# Side-chain swaps in an antibody Fv against an Actinomycetes carrier domain-containing protein

The target is a carrier domain-containing protein from Actinomycetes, possibly a single domain of it: MTARDEVVSAIGDALGDVLEREITGLTEDTRLFDDLRLDSSKVLELLMLVEMAVDITVDPDDLDIDRLRTVRSFADYVESRQAIGEGVS

The starting Fv, with heavy (HC) and light (LC) chains each numbered sequentially: VH: EVQLVQSGAEVKKPGESLKISCKGSGYNFTKYWIGWVRQMPGKGLEWMGDIDPYESSAYYSEKFKVQVTISADKSISTAYLQWSSLKASDTAMYYCARGEFIKLFLIDYWGQGTLVTVSS VL: DIVMTQTPLSLSVTPGQPASISCRSSQSLETYYGRIFLHWYLQKPGQSPQLLIYEASKRFEGVPDRFSGSGSGTDFTLKISRVEAEDVGVYYCMQNLEDPYTFGQGTKVEIK

A model of the two together, with the target as the first chain:
């Protein structure tokens, strides 16, 4: 399982928790707002769950909407935050 | 300067169609949601729904879901609210407003409003 | 739907005196990160609403410091330390925690 696969899996698990249901057919092209209908509170909960799962820090005030449009864009963002945090224990 | 400029006041009869517009300027139009808010005469504010102009994906509150259509044309930085068949009860002021994503859809700037009057 | 209840619905204030408006939500608007999904708007006579305070206590750009907001959970307050003639209008609290977004009934502030 690649590091990317682990990030995508963590996002999928977090989405299931946030939406309180199992999400079938999730792909990297799944749209967080347009397909899954996340609102403000669910986005914040998603960020929190992913932060905990992959041990990164996210500032919601610094997020661009383009980083949250799809699972792909969010996974890309998470990986960029992992790269910045590398070497800090 | 951020501006949302709405189309002018409309006087209509029941059963007629109507499409009103909201043009955004002074910012990157596709980085923000456009929401629509109704204010009936002498009443408060009601959120109707919004649109992501990047994807042209609209959301509606349950109350308004079958009554209106929200759309956008990002090539001209414009969002629309439209009715296929107006009712007298649609008489109201309609505002568009911008949802700022970095504050998780905070509504920060509003258009000037479009008064829609529907009477026989 | 989250119900937003404002009190009072009408307020008549002598110029230069303070004003206080309460807003109560039917459920908590506060999250783990201290983010608060409660915002205040002013609609002056004949104008569209304008944002005053976001996240319960943060002043939007250009808003005078005589406006302040406080509160947490389900109970929120907007205060005007010294009401001026330009402050007349209807004040609304609003939640954007969950769909549908909802507004309070409004509090009309007038000068007497």
């Amino acid at each position: 399982m690649t590091a990317r696969d682990e990030v995508v899996s963590a996002i999928g698990d977090a989405l299931g928790d946030v939406l309180e249901r199992e999400i079938t057919g999730l792909t990297e092209d799944t749209r967080l707002f347009d397909d899954l209908r996340l609102d403000s509170s669910k986005v914040l909960e998603l960020l929190m769950l992913v932060e905990m799962a992959v041990d990164i820090t996210v500032d919601p005030d610094d997020l661009d909407i383009d980083r949250l449009r799809t699972v792909r864009s969010f996974a890309d963002y998470v990986e960029s935050r992992q790269a910045i945090g590398e070497g800090v224990s | 300067e951020v501006q949302l400029v709405q189309s002018g006041a409309e006087v209509k009869k029941p059963g007629e169609s109507l499409k009103i517009s909201c043009k955004g300027s002074g910012y990157n139009f596709t980085k923000y949601w456009i929401g629509w808010v109704r204010q009936m005469p002498g009443k408060g504010l009601e959120w109707m729904g919004d649109i992501d102009p990047y994807e042209s994906s609209a959301y509606y509150s349950e109350k308004f879901k079958v009554q209106v259509t929200i759309s956008a044309d990002k090539s001209i930085s414009t969002a629309y609210l439209q009715w296929s068949s107006l009712k007298a009860s649609d008489t109201a002021m309609y505002y568009c407003a911008r949802g700022e994503f970095i504050k998780l859809f905070l509504i920060d700037y509003w258009g000037q409003g479009t008064l829609v009057t529907v009477s026989s | 739907d989250i119900v937003m209840t404002q009190t009072p619905l009408s307020l008549s204030v002598t110029p230069g005196q303070p004003a206080s408006i309460s807003c109560r939500s039917s459920q908590s608007l506060e999250t783990y990160y201290g983010r608060i999904f409660l915002h205040w708007y002013l609609q002056k006579p004949g104008q569209s609403p304008q944002l005053l305070i976001y996240e319960a206590s943060k002043r939007f750009e250009g808003v005078p410091d005589r406006f302040s907001g406080s509160g947490s959970g389900t109970d929120f307050t907007l205060k005007i330390s010294r009401v001026e003639a330009e402050d007349v209008g209807v004040y609304y609290c609003m939640q954007n925690l969950e769909d549908p977004y909802t507004f309070g009934q409004g509090t009309k502030v007038e000068i007497k």

Every structure and binding effect here is computed, and none is measured.

## LC Y32F

Swapping LC Y32 in CDR-L1 for phenylalanine makes no real difference in silico. The ring still rests on target M48 and now also meets target E45, so the hydroxyl looks dispensable. The starting design remains the current lead.

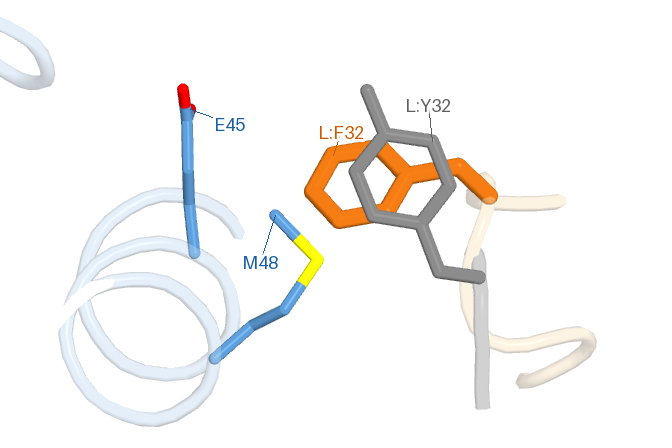
LC Y32F beside target E45 and M48, with the old side chain gray, the new one orange and target residues blue. Each close-up shows one of several predicted models, with close polar atoms joined by dashes; the text follows the consensus of the predictions, so the two can differ.

## HC Y59R

This CDR-H2 mutant comes out level with the current lead in the prediction. Tyrosine lies against target R37, whereas arginine leaves that like-charged neighbor and only grazes target L38. New contacts elsewhere, including HC L104 against target S40, may offset the loss.

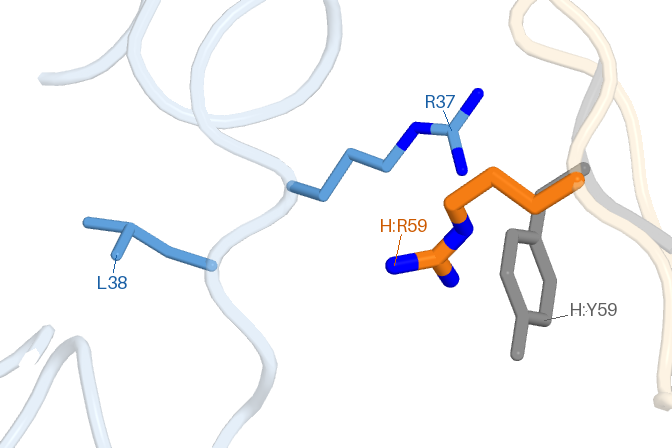
HC Y59R with target R37 and L38.

## HC F101W

Enlarging this CDR-H3 ring is predicted to leave the complex about as stable as before. Tryptophan covers target F33 and I65 just as phenylalanine does, so this hydrophobic patch seems to accept extra bulk without rewarding it. Phenylalanine stays.

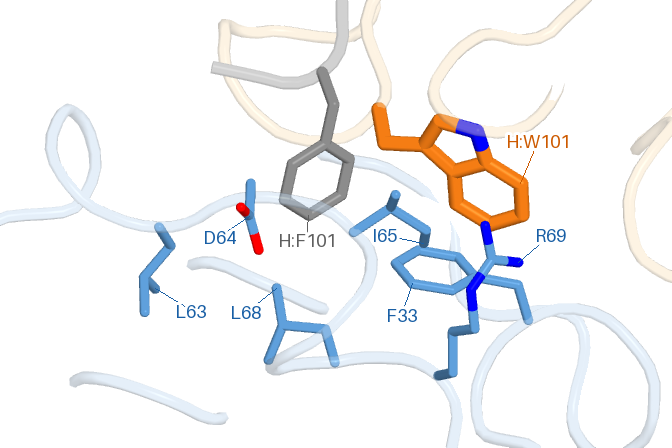
HC F101W among target F33, I65 and L68.

## HC D52L, E55Y and S57R with LC Y32K

This mutant underperforms badly in silico. It cannot be placed reliably on the target, so its contacts are unknown. In the current lead, HC D52 and E55 in CDR-H2 form salt bridges with target R69 and R31 respectively, HC S57 hydrogen-bonds to target D34, and LC Y32 touches target M48. Removing the acids plausibly hurts, but no single swap can be blamed.

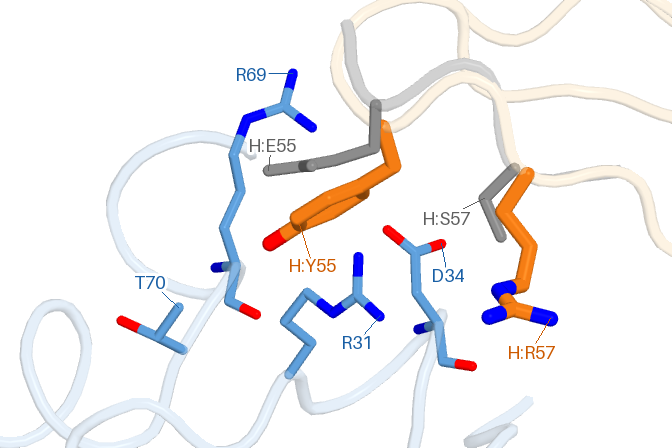
HC E55Y and S57R, laid onto the earlier design's pose, near target R31, D34 and R69.

## LC Y33F

Removing this CDR-L1 hydroxyl gives a computed tie, and the swap is not kept. The hydrogen bond to target E51 disappears, while the ring holds target M48 and picks up target L44 and E45. Broader packing may make up for the missing polar contact.

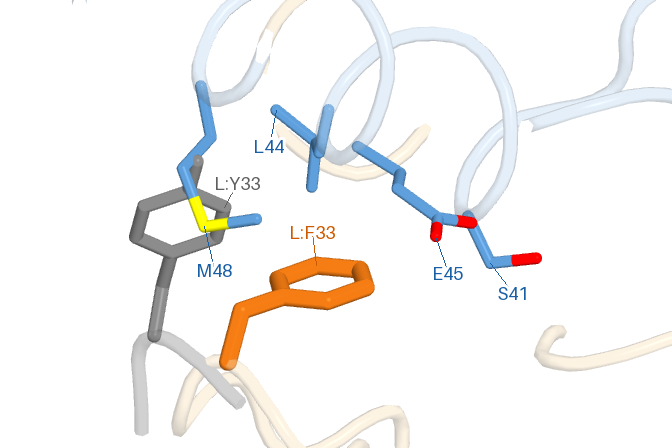
LC Y33F near target L44, E45 and M48, with the old binder laid onto the new pose.

## LC R35V

Valine at this CDR-L1 position also performs on a par with the current lead in silico. It keeps the contact with target L44 but gives up the salt bridge to target D61. Either that bridge is worth little, or gains such as a hydrogen bond from LC Y32 to target E45 compensate.

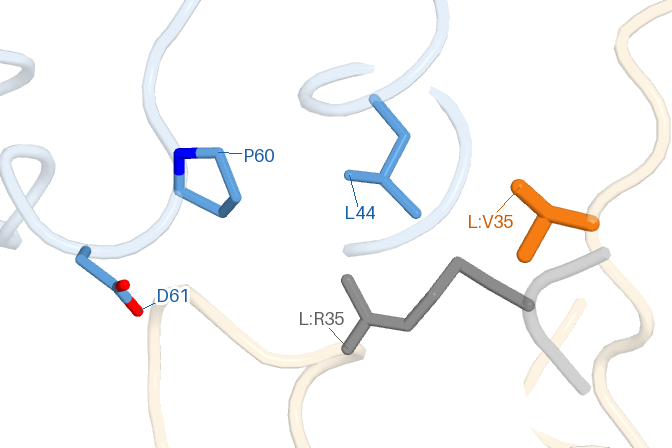
LC R35V with target L44, P60 and D61.

## LC Y32Q

The glutamine mutant comes out behind in the prediction. It loses tyrosine's contact with target M48 and only brushes target E45. Across the interface, HC E55 and S57 stop pressing against target D34, so the cost may reflect a shifted pose as much as the local change.

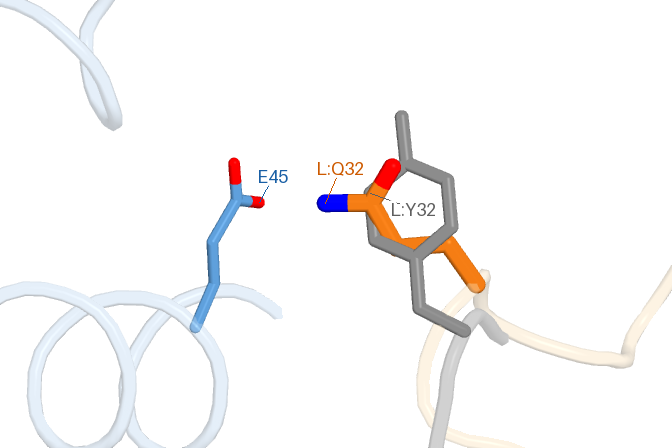
LC Y32Q near target E45, with the old binder laid onto the new pose.

## LC R35K

This conservative swap is predicted to stabilize the complex, and the mutant becomes the current lead. Lysine retains the contact with target L44 and the salt bridge to target D61, and adds target P60. Nearby, LC Y33 gains hydrogen bonds to the backbone of target L47 and M48. Since arginine carries the same charge, the benefit probably lies in how the slimmer lysine lets the loop settle.

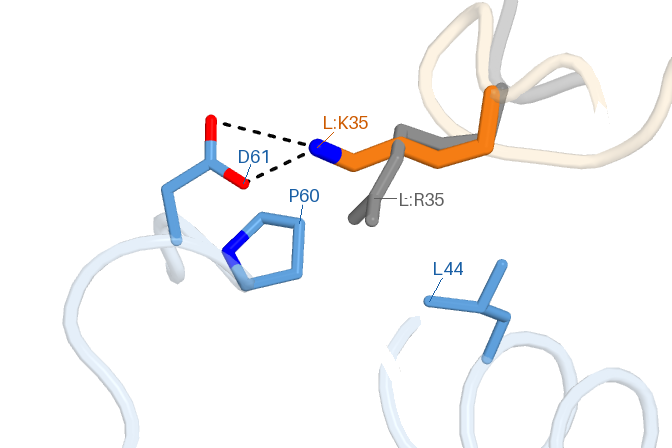
LC R35K with target L44, P60 and D61.

## HC I102K with LC T31A, Y32G and E98S

Together these swaps outperform the current lead in silico, and all are carried forward. In CDR-H3, HC I102 only skims the target, whereas lysine reaches target D62 in an acidic loop and forms a salt bridge. LC G32 gives up tyrosine's packing against target L44, E45 and M48, so that ring is not essential in this setting.

LC A31 and S98 stay in marginal contact with target L44 and D39 respectively, though removing a glutamate near that aspartate may ease repulsion. The credit belongs to the set.

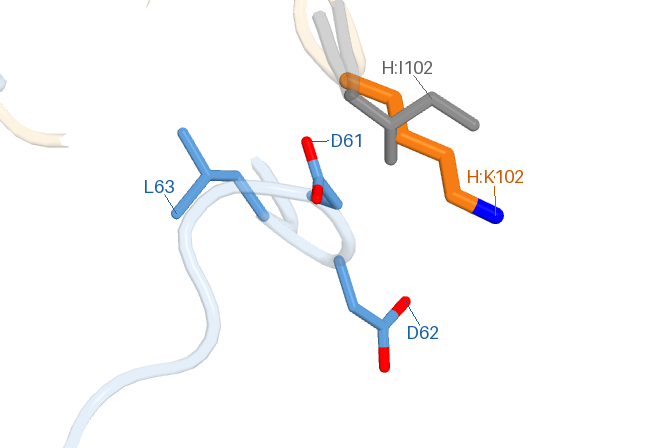
HC I102K beside target D61, D62 and L63.

## LC L97Y

Tyrosine at this CDR-L3 position comes out ahead in the prediction and joins the current lead. Like leucine, it sits against target S41 and bonds to it backbone to backbone, but it adds further backbone hydrogen bonding there. LC D99 also gains a backbone hydrogen bond with target D39, suggesting a better-seated loop. The gain comes even though HC K102 loses its bridge to target D62 and LC K35 leaves target P60.

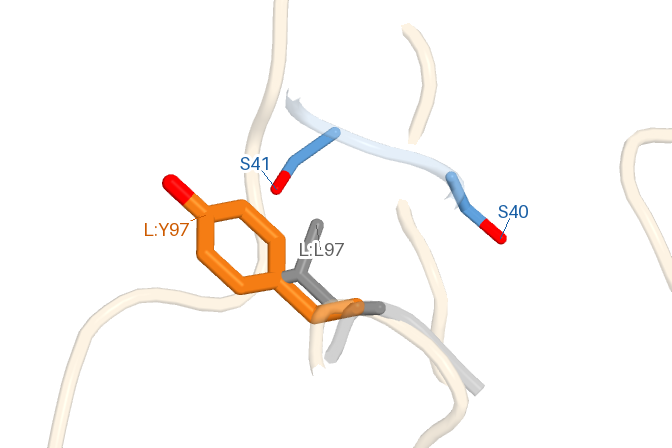
LC L97Y with target S40 and S41.

## HC W33F and Y54E with LC Y97F and D99Y

The prediction puts this combination level with the current lead, which stays. HC F33 in CDR-H1 keeps target F33 and adds target I65, HC E54 still lies against target R69, and LC F97 preserves the contacts with target S41. LC Y99 removes a like-charge pairing with target D39, but target R37 loses its salt bridges to LC D99 and HC D50. Gains and losses may cancel.

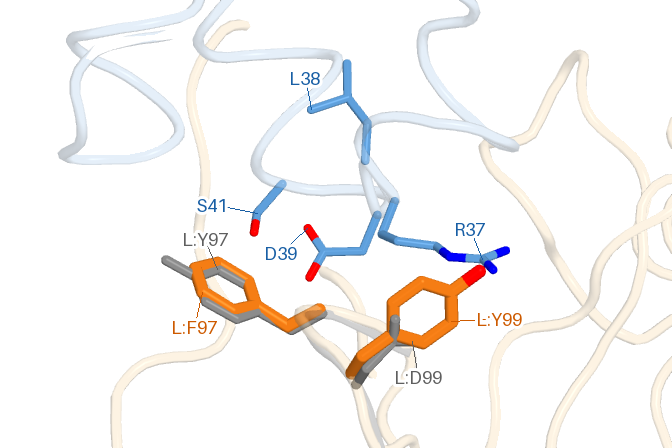
LC Y97F and D99Y near target R37, D39 and S41.

## HC T30V, W33L and K102Q with LC S98K

This set is predicted to destabilize the complex severely. HC V30 keeps the backbone hydrogen bond with target R69, while HC Q102 and LC K98 make closer contact with target L63 and S41 respectively. However, HC L33 loses tryptophan's contact with target F33, and CDR-H2 loosens around target D34. The missing ring is a reasonable suspect, though it is not tested alone here.

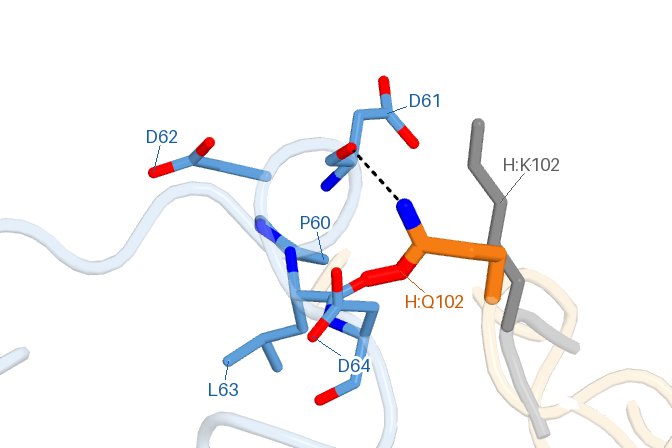
HC K102Q beside the target loop from P60 to D64.

## HC S57Y with LC Y33L, N96L and D99H

Here the mutant falls far behind in the prediction. LC Y33 spans target L44, L47, M48, E51 and P60, whereas leucine keeps only M48 and P60 of these and loses the hydrogen bonds. LC H99 drops the salt bridge to target R37, as does HC D50. LC L96 retains its backbone bond with target S40 and HC Y57 gains a hydrogen bond to target R37, but the combined losses appear to dominate.

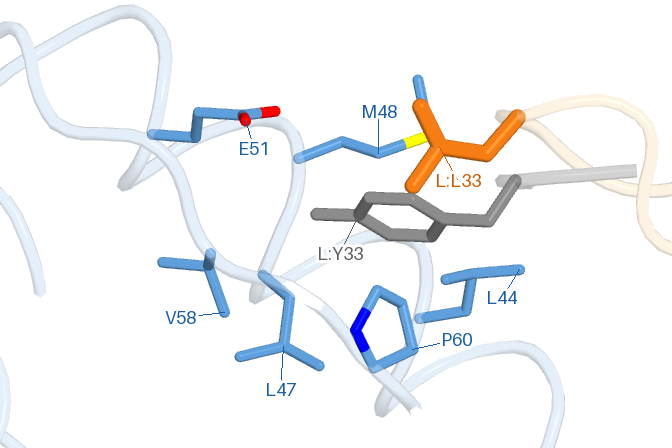
LC Y33L among target L44, L47, M48, E51 and P60.

## HC K31R, F101V and F105L with LC Y97F

In silico, these swaps underperform by a wide margin. HC F101 contacts target F33, L63, D64, I65 and L68, while valine reaches only target I65. HC L105 all but loses target F33. HC R31 keeps the bridge to target D66 but leaves target I65, and LC F97 loses the backbone-to-backbone bond with target S41. Shrinking the CDR-H3 rings probably leaves the hydrophobic patch poorly covered, although the effects cannot be separated.

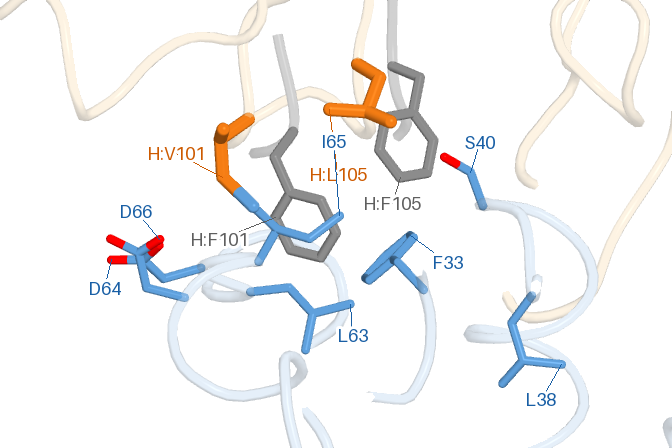
HC F101V and F105L near target F33, S40, L63 and I65.

## HC W33F

Alone, this swap is predicted to destabilize the complex, so tryptophan stays. The smaller ring moves from target F33 to target I65, and target R37 loses its bridges to HC D50 and LC D99. In the earlier neutral combination, the same swap keeps hold of target F33, which suggests that this contact matters and that the accompanying swaps compensate there.

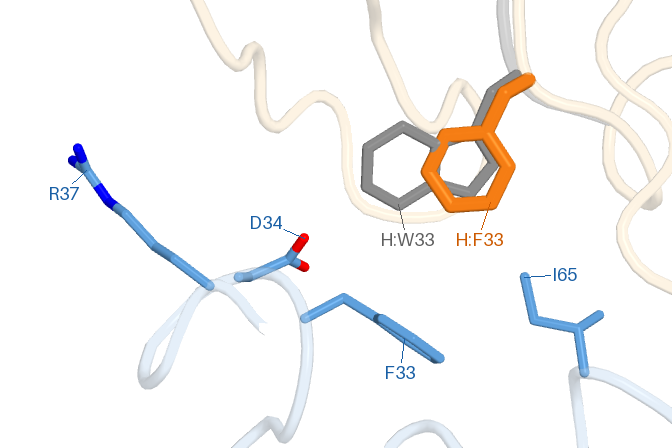
HC W33F with target F33, D34, R37 and I65.

## The resulting design and what the target wants

The best design is the LC L97Y mutant, which also carries HC I102K and LC T31A, Y32G, R35K and E98S. It far outperforms the starting Fv in silico, with moderate confidence in the modelled interface.

Its sequence: VH: EVQLVQSGAEVKKPGESLKISCKGSGYNFTKYWIGWVRQMPGKGLEWMGDIDPYESSAYYSEKFKVQVTISADKSISTAYLQWSSLKASDTAMYYCARGEFKKLFLIDYWGQGTLVTVSS VL: DIVMTQTPLSLSVTPGQPASISCRSSQSLEAGYGKIFLHWYLQKPGQSPQLLIYEASKRFEGVPDRFSGSGSGTDFTLKISRVEAEDVGVYYCMQNYSDPYTFGQGTKVEIK

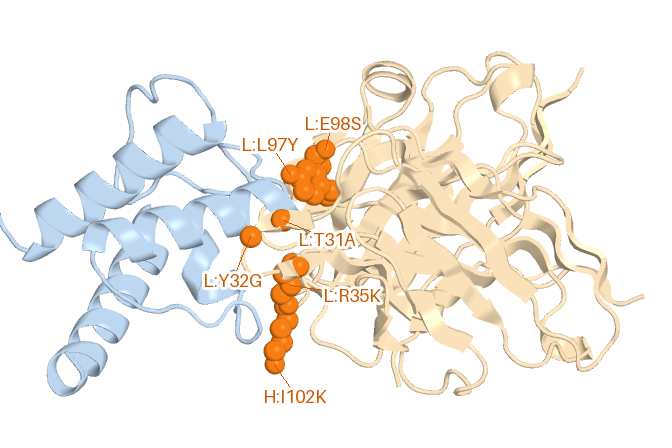
The whole final complex, with the target pale blue, the binder pale orange and side chains that differ from the start as orange spheres.

The predictions favor large aromatics at HC 33, 101 and 105 around target F33, with tryptophan preferred at HC 33. On the target helix carrying L44 and M48, they favor an aromatic at LC 33, supported by HC L104 and LC F37. Lysine suits LC 35, between target L44 and D61, and tyrosine suits LC 97 against target S41. Glycine at LC 32 and lysine at HC 102 are supported only as part of their set.

Around this core, the favored model pairs charges: HC D50 and LC D99 with target R37, HC D52 with target R69, HC E55 with target R31, and HC K31 with target D66. The predictions argue against glutamine at LC 32, and against combinations that strip the CDR-H2 acids or replace the core rings with smaller aliphatic side chains.